The starting design was a nanobody of 121 residues directed against a bacterial toxin of the YafQ family, part of a type II toxin-antitoxin system.

Target sequence: MLNLNWSSKYKKDFKNCIKRNYDLSLIETVINTLRIPEPLPAKYYNHLLQGDYKGCQECHIAPDWLLIYQVFDNELYLIRTGTHSDLFE

Starting nanobody sequence: QVQLVESGGGVVQPGRSLRLSCAASGFTDSFINMGWYRQAPGKQRELVARILIATDELNYADSVKGRFTISRDNSKNTMYLQMNSLKPEDTAVYYCAATVLLPGPDLGRYWGQGTQVTVSS

A model of the two together, with the target as the first chain:
């Protein structure tokens, strides 16, 4: 199981998710799945990002709730989370 | 640019203590974790201790738990490794490391030059 790391921006994003009353069990399930080095189920729509997030992957926790992450040195790094508007606008 | 400078290495007898320091500069607000690694002759570099900057969560290698303590002083951008009850098998070059999320984003691991720790009678 991959060790978990997160950026200071992710910490702020997560606080915003709490303020919005998002169902935190959904992101917890996705993160626990990502910590296992196996392909994600297709329902999470994971894919590589380009441009401003080159080198990271994105997956869908729920409609309009995204997780941006990267595996680096056999560890899981949580970079950002939030709506498409939060992350790309 | 990220710079890491270690100090505090030396030669000590078994059972004694040393304290390593790592002064960090450059992009320190973008650090995700910092840690100490070590490499003995003929062996691969291994993690000794690590601290997550966002939460202050600590991780230790099993071989050093209870003997080594990692800490940091945010006001000085300095990380420390207190090494107690040193054993000959702790002999290695010790490296300070930081994982940094630069704009882009671009994750990178940065290393200091290393400081020698030798434990011998």
């Amino acid at each position: 199981m991959l060790n978990l790391n997160w950026s200071s921006k992710y910490k702020k994003d997560f606080k915003n998710c709490i303020k919005r009353n998002y169902d935190l069990s959904l992101i917890e399930t996705v993160i626990n799945t990502l910590r296992i080095p196996e392909p994600l189920p297709a329902k999470y729509y994971n894919h590589l990002l380009q441009g401003d997030y080159k080198g990271c992957q994105e997956c869908h926790i729920a409609p309009d709730w995204l997780l941006i992450y990267q595996v680096f040195d056999n560890e899981l790094y949580l970079i950002r989370t939030g709506t498409h508007s939060d992350l790309f606008e | 640019q990220v710079q890491l400078v270690e100090s505090g290495g030396g030669v000590v007898q078994p059972g004694r203590s040393l304290r390593l320091s790592c002064a960090a500069s450059g992009f320190t607000d973008s650090f995700i974790n910092m840690g100490w690694y070590r490499q003995a002759p003929g062996k691969q570099r291994e993690l000794v201790a690590r601290i997550l900057i966002a939460t202050d969560e600590l991780n230790y290698a099993d071989s050093v738990k209870g003997r080594f303590t990692i800490s940091r002083d945010n006001s000085k951008n300095t990380m420390y490794l207190q090494m107690n009850s040193l054993k000959p098998e702790d002999t290695a070059v010790y490296y300070c490391a930081a994982t940094v999320l630069l704009p882009g984003p671009d994750l990178g691991r940065y290393w200091g030059q290393g400081t020698q720790v030798t434990v011998s009678s």

Every binding verdict here, like every structure, came from a prediction of the interface and not from measurement. Numbering runs sequentially along each chain and follows no antibody scheme.

The nanobody sat mainly across the target's strands. From CDR1, Ile32 lay against target Asn5, Ser7 and Tyr77, and Asn33 hydrogen-bonded to target Asn5 and Tyr77. From CDR2, Arg50 formed a salt bridge with target Glu75, Leu52 and Thr55 rested on target Asn5 and Trp6 respectively, and the Ala54 backbone hydrogen-bonded to target Lys11. From CDR3, Thr99 and Leu107 covered target Phe72 and Tyr77, Leu101 met target Ile79, Pro105 met target Tyr53, and Arg109 paired with target Asp73.

Each variant was built on the best design so far, the incumbent, and its replacements were carried forward only if it outranked that design.

## Variant 1: G104N

Against the incumbent, the G104N variant tied on predicted affinity. Gly104 in CDR3 had only skimmed the target loop from Gly51 to Lys54, and the asparagine merely brushed target Asp52. The position apparently had room for a small polar side chain but offered it no useful partner. Glycine was retained.

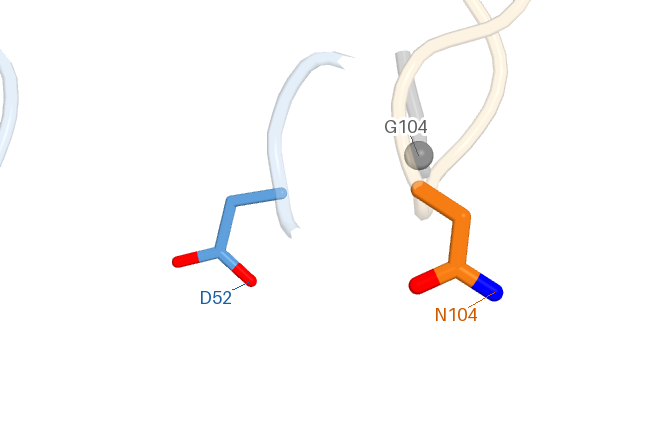
G104N beside target Asp52, with the old side chain in gray, the new one in orange and target residues in blue. Only one of the repeated predictions is pictured each time, with dashes for its possible hydrogen bonds; the text counts only contacts that most of the models share.

## Variant 2: N33H and R50K

The variant carrying N33H and R50K was expected to bind more weakly than the incumbent. It could not be placed reliably on the target, so its contacts were unknown. Histidine may have been unable to reproduce the hydrogen bonds from Asn33 to target Asn5 and Tyr77. Lysine kept the charge of Arg50 but lacked the guanidinium group that had engaged target Glu75. Either replacement could have been responsible.

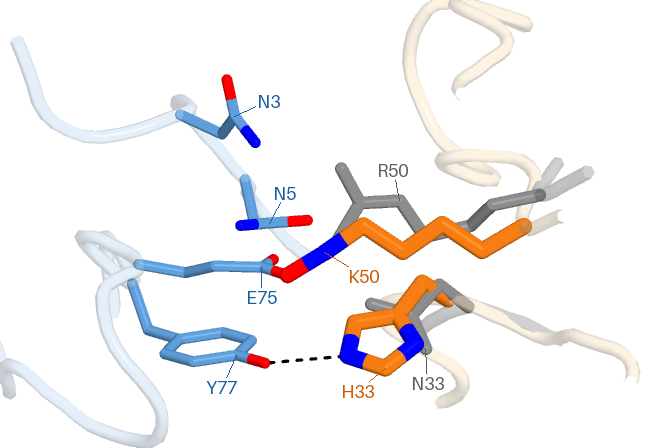
N33H and R50K with target Asn3, Asn5, Glu75 and Tyr77.

## Variant 3: T99K

The binder was modified through T99K, and its computed affinity fell. Thr99 had rested against the rings of target Phe72 and Tyr77. No dependable pose emerged for the lysine form, but a long, charged side chain was probably hard to accommodate against this aromatic surface.

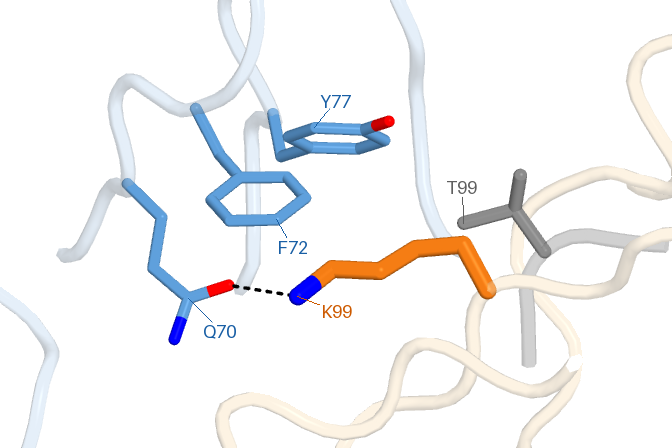
T99K with target Gln70, Phe72 and Tyr77.

## Variant 4: L52R

The L52R form was predicted to grip the target less tightly. Leu52 had lain against target Asn5, whereas the placement of the variant was uncertain. Arginine may have been too long for this site, and it would also have added a positive charge close to the binder's own Arg50.

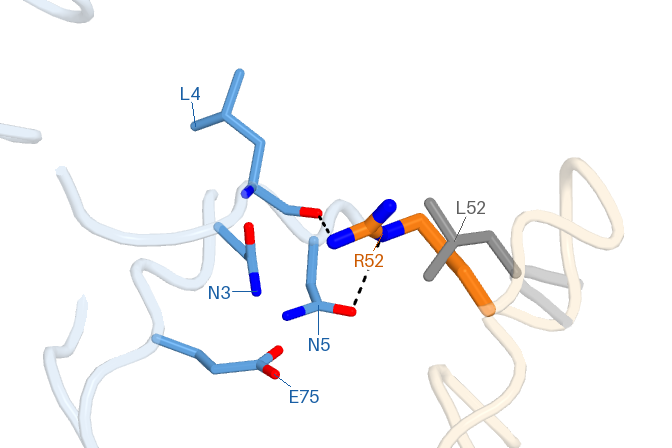
L52R with target Asn3, Leu4, Asn5 and Glu75.

## Variant 5: P105W and L107W

The variant combining P105W and L107W lost to the incumbent on modelled affinity. Pro105 had contacted target Tyr53, and Leu107 had fitted against target Gln70, Phe72 and Tyr77. Two indole rings may have overcrowded this part of CDR3, although the complex was too uncertain to show this or to separate their effects.

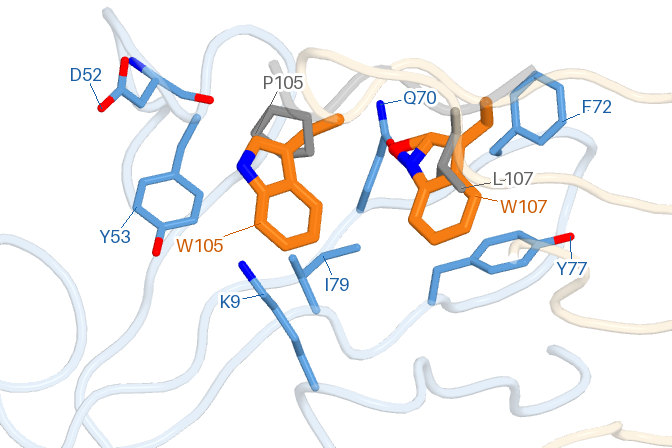
P105W and L107W with target residues including Tyr53, Gln70, Phe72 and Tyr77.

## Variant 6: R50N and G104D

With R50N and G104D, binding was expected to be weaker than the incumbent's. No trustworthy pose was obtained. A short, neutral asparagine could not preserve the salt bridge from Arg50 to target Glu75, while Asp104 would have brought a negative charge near target Asp52. Both were plausible costs, and neither was tested alone.

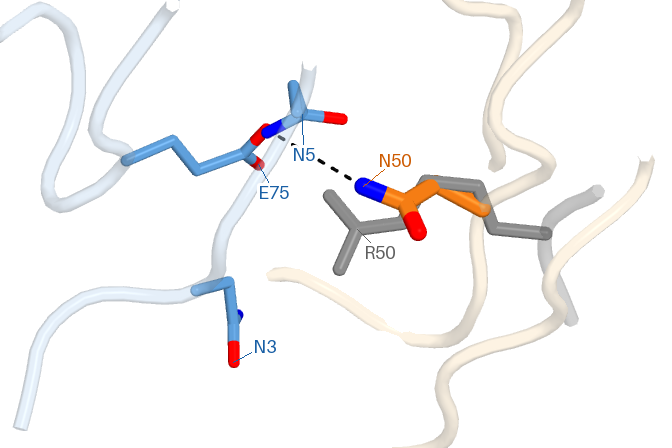
R50N with target Asn3, Asn5 and Glu75.

## Variant 7: A54W

The replacement A54W was introduced, and predicted affinity held steady. Ala54 had hydrogen-bonded through its backbone to target Lys11, whereas the tryptophan lay along target Trp6, Ser7 and Ser8. The added surface contact may simply have offset the loss of the polar one. Alanine stayed in place.

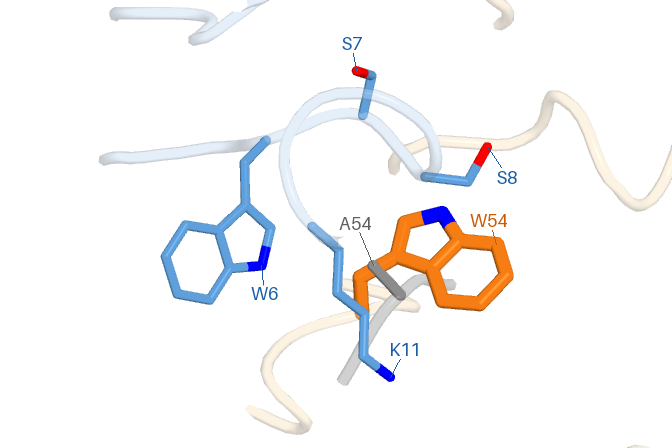
A54W with target Trp6, Ser7, Ser8 and Lys11.

## Variant 8: P105F and L107S

The form bearing P105F and L107S held the target less tightly in the prediction. Its contacts could not be assigned with confidence. Serine would have removed most of the nonpolar surface that Leu107 presented to target Phe72 and Tyr77, and phenylalanine would have demanded more room than proline near target Tyr53. The share of each remained unresolved.

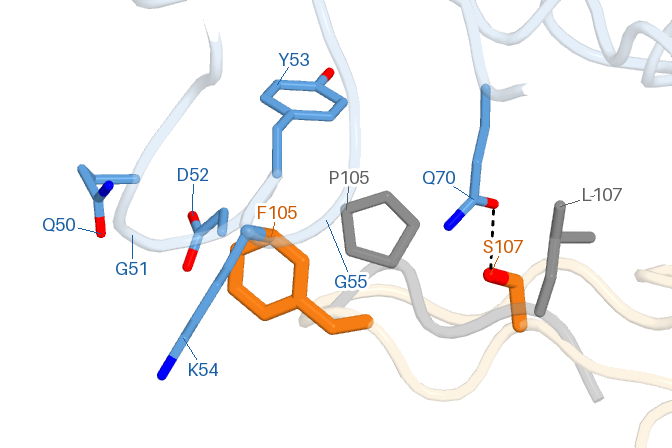
P105F and L107S with the target stretch from Gln50 to Gly55 and target Gln70.

## Variant 9: T55F and L107H

Compared with the incumbent, the T55F and L107H variant lost on computed affinity. Thr55 had rested on target Trp6, and Leu107 on target Gln70, Phe72 and Tyr77, but the variant had no well-defined placement. A polar imidazole was perhaps a poor substitute for leucine, though the bulk of Phe55 could also have contributed.

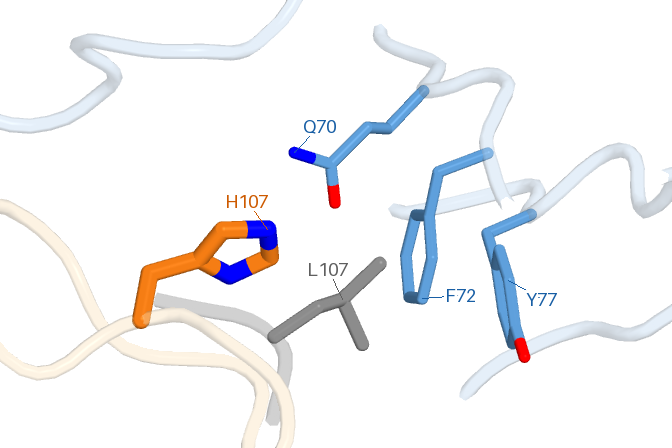
L107H with target Gln70, Phe72 and Tyr77.

## Variant 10: G104T

The G104T variant was expected to bind on par with the incumbent. Where glycine had skimmed target residues 51 to 54, threonine grazed only Lys54, and the binder's neighbouring Pro105 gained a contact with target Asp52. As with asparagine, a small neutral side chain seemed to be tolerated without benefit. The starting design remained the incumbent.

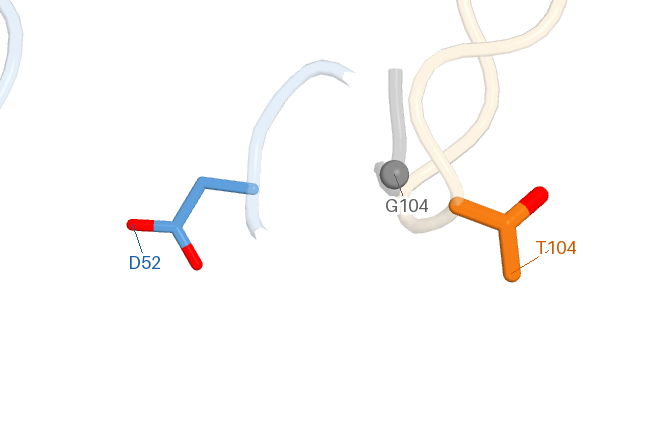
G104T beside target Asp52.

## Variant 11: D106R and G108M

The binder was altered through D106R and G108M, and its predicted affinity rose sharply. The direct contacts did not explain the gain: residue 106 had no consistent target partner before or after, and Met108, like the glycine, only grazed target Phe72. The charge reversal or the loss of glycine's flexibility might have favored the bound shape of CDR3, but neither replacement was isolated. Both were carried forward in the new incumbent.

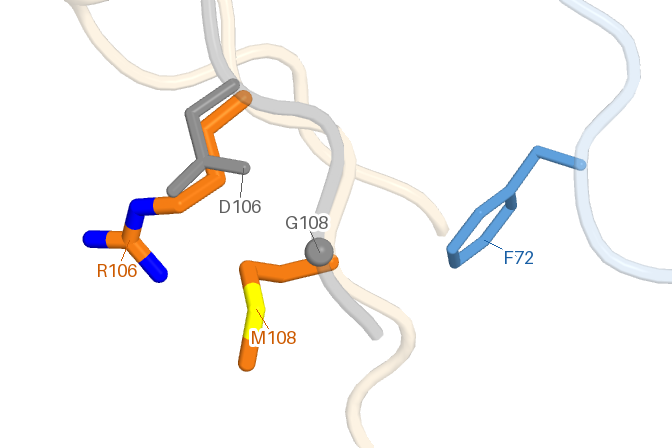
G108M and D106R with target Phe72.

## Variant 12: L101R and R109Y

The L101R and R109Y form was modelled to grip the target far less tightly. In the incumbent, Leu101 lay against target Ile79, while Arg109 contacted target Phe72, formed a salt bridge with Asp73 and hydrogen-bonded to Tyr77. The variant gave no reliable pose. Tyrosine could not maintain the salt bridge, and Arg101 would have set a charge against a nonpolar partner, so either could have been costly.

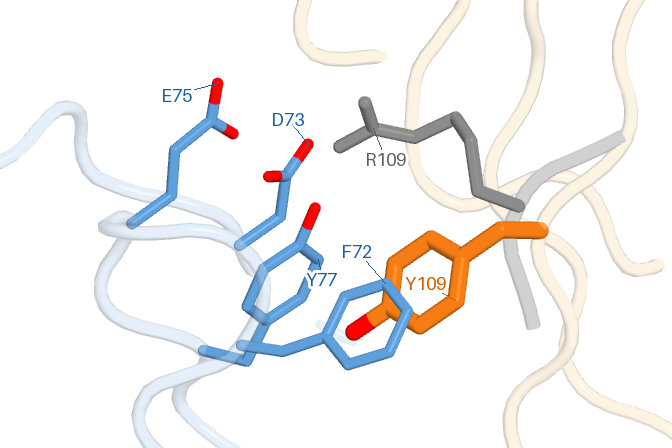
R109Y with target Phe72, Asp73, Glu75 and Tyr77, the variant being superimposed on the earlier design's pose.

## Variant 13: T99V and P105A

Against the incumbent, the variant with T99V and P105A won on predicted affinity. Val99 kept threonine's contacts with target Phe72 and Tyr77, offering the same branched shape with a methyl group in place of the hydroxyl. Ala105 still met target Tyr53 and added a backbone hydrogen bond to target Gln70, possibly because the proline ring no longer constrained the loop. Either change could have supplied the benefit, and the pair passed into the new incumbent.

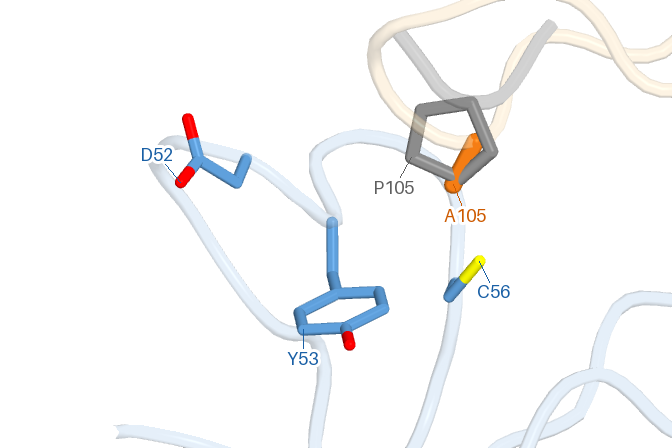
P105A with target Asp52, Tyr53 and Cys56.

## Variant 14: I32T

The I32T variant was expected to show much weaker binding than the incumbent. Ile32 had spanned target Asn5, Ser7 and Tyr77, but the smaller, more polar threonine reached only Tyr77. The pose shifted, and target Asn5 lost both a hydrogen bond from binder Arg50 and its contact with binder Leu52. Isoleucine therefore appeared to help seat CDR2 as well as its own loop.

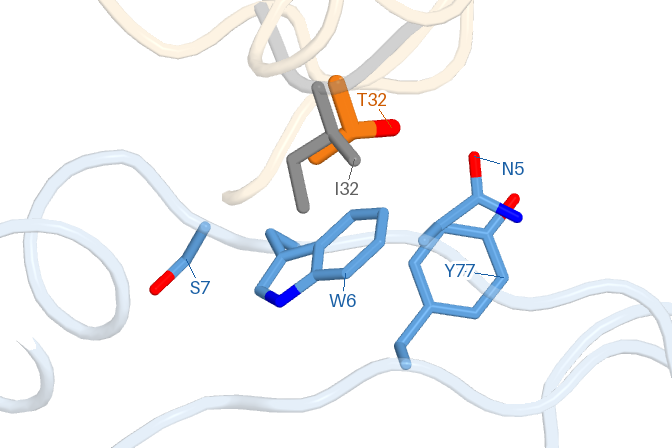
I32T with target Asn5, Trp6, Ser7 and Tyr77.

## Variant 15: I32F and M108W

When the binder received I32F and M108W, its computed affinity fell. Phe32 retained the partners of isoleucine and added target Trp6 and Ile79, while Trp108, like methionine, scarcely reached target Phe72. However, the Arg50 hydrogen bond and the Leu52 contact with target Asn5 were again lost. The larger ring at position 32 may have gained surface at the expense of CDR2, although an effect of Trp108 could not be excluded.

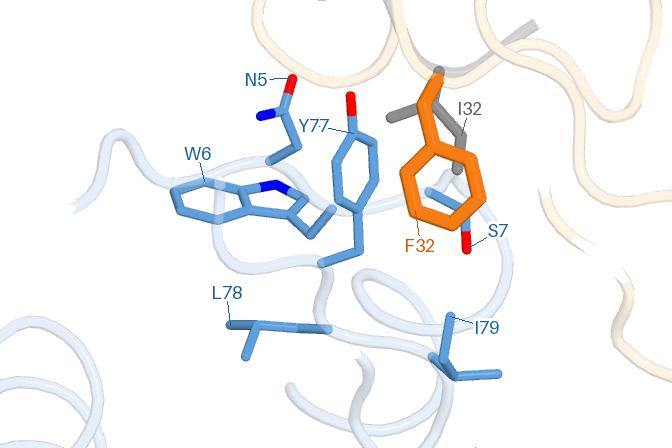
I32F with target Asn5, Trp6, Ser7, Tyr77, Leu78 and Ile79.

## Variant 16: L107F

The L107F form was predicted to hold the target much less tightly. Phe107 kept leucine's contacts with target Gln70, Phe72 and Tyr77 and extended to Ile79. At the same time, binder Leu101 lost its contact with that isoleucine, and the backbone hydrogen bond from Ala105 to target Gln70 disappeared. The ring seemed to displace its neighbours in CDR3, suggesting that shape mattered here as well as hydrophobicity.

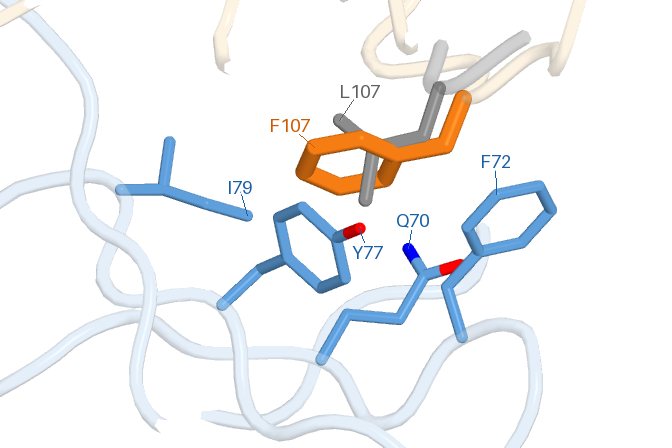
L107F with target Gln70, Phe72, Tyr77 and Ile79.

## Variant 17: L52V

The L52V variant beat the incumbent on modelled affinity. Leu52 had by this stage touched both target Asn5 and Trp6, and valine kept only the Asn5 contact. Nearby, however, binder Arg50 came to rest on target Asn3 and binder Ala54 on target Lys11. The shorter side chain probably let CDR2 settle closer, consistent with the poorer showing of the long arginine at this position. The variant became the incumbent.

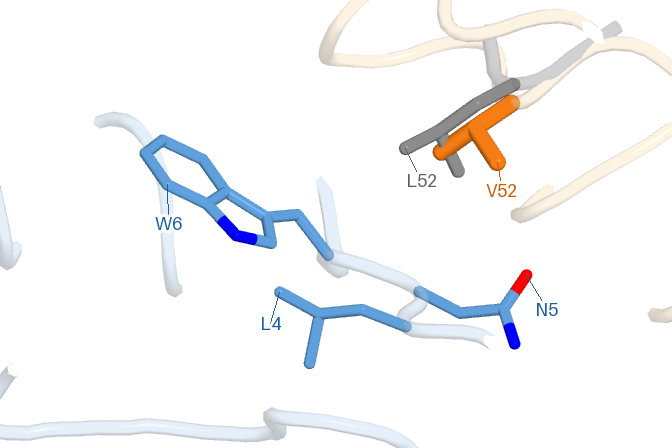
L52V with target Leu4, Asn5 and Trp6.

## Variant 18: V99L

For the V99L variant, the expectation was far weaker binding than the incumbent's. Leucine still contacted target Phe72 and Tyr77, but binder Asn33 lost its hydrogen bond to Tyr77 and binder Arg50 lost its contact with target Asn3. The extra length may have propped the surfaces apart. Together with the lysine result, this suggested a site sized for threonine or valine.

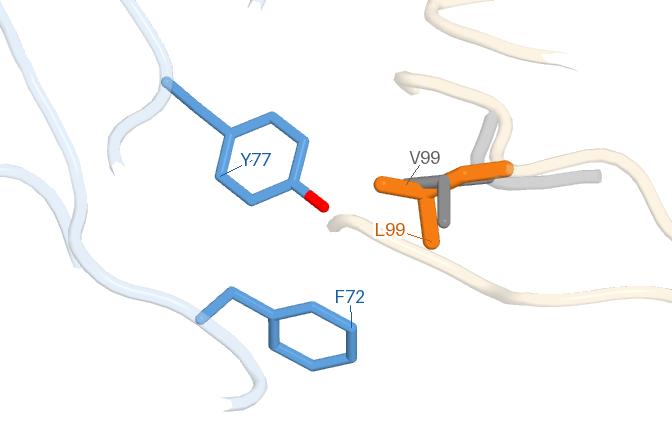
V99L with target Phe72 and Tyr77.

## Variant 19: E57D and L107Q

The binder was modified through E57D and L107Q, and its predicted affinity dropped steeply. The nanobody adopted a different pose. Glu57 had only brushed target Leu4, whereas Asp57 lay against target Ser7 and hydrogen-bonded to Tyr77 and to the backbone and side chain of Ser8. Gln107 gave up leucine's close fit against target Gln70, Phe72 and Tyr77, merely grazing Val71 and Phe72. The new polar contacts apparently did not compensate, although the rearrangement could not be assigned to either replacement alone.

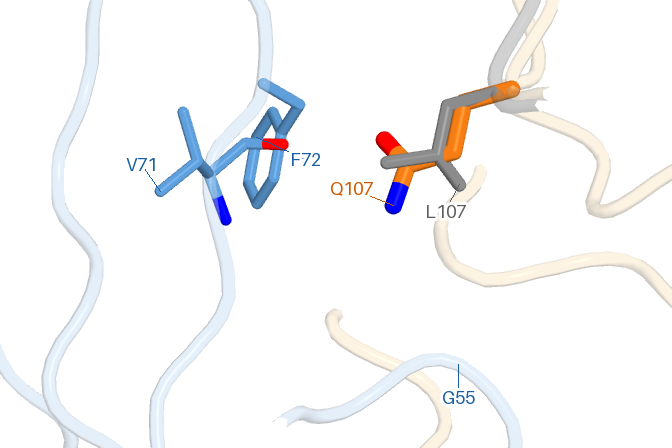
L107Q with target Gly55, Val71 and Phe72, the old binder being superimposed on the new pose.

## The resulting design and the target's preferences

The best design overall was variant 17, which carried L52V, T99V, P105A, D106R and G108M. Its predicted binding was far stronger than that of the starting design, and its interface was modelled with confidence.

Final nanobody sequence: QVQLVESGGGVVQPGRSLRLSCAASGFTDSFINMGWYRQAPGKQRELVARIVIATDELNYADSVKGRFTISRDNSKNTMYLQMNSLKPEDTAVYYCAAVVLLPGARLMRYWGQGTQVTVSS

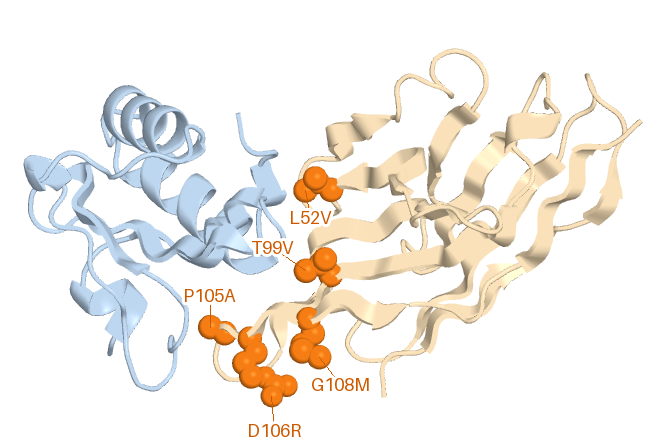
The whole final complex, with the target in pale blue, the binder in pale orange and the side chains that differ from the start as orange spheres.

The predictions favored aliphatic side chains of closely matched size against the target's strands. Target Phe72 and Tyr77 were best served by a short, beta-branched residue at binder position 99 and leucine at 107, while the surface around target Asn5 preferred isoleucine at 32 and valine at 52. Around this core, the best design kept Asn33 bonded to target Asn5 and Tyr77, Arg50 paired with target Glu75, Arg109 paired with target Asp73, and Leu101 against target Ile79, although these binder residues were replaced only in pairs.

Ala105, with its backbone bond to target Gln70, was favored alongside Val99. Arg106 and Met108 were strongly favored together despite having almost no direct contact with the target. Small neutral residues at binder position 104 and tryptophan at 54 made little difference.

The predictions disfavored long, charged side chains at binder positions 52 and 99, a smaller polar residue at 32, extra bulk at 99, and every variant that gave up Leu107. Larger side chains sometimes reached more of the target while their neighbours lost contact, so the favored residues were those that filled their own site and left the surrounding hydrogen bonds and salt bridges intact.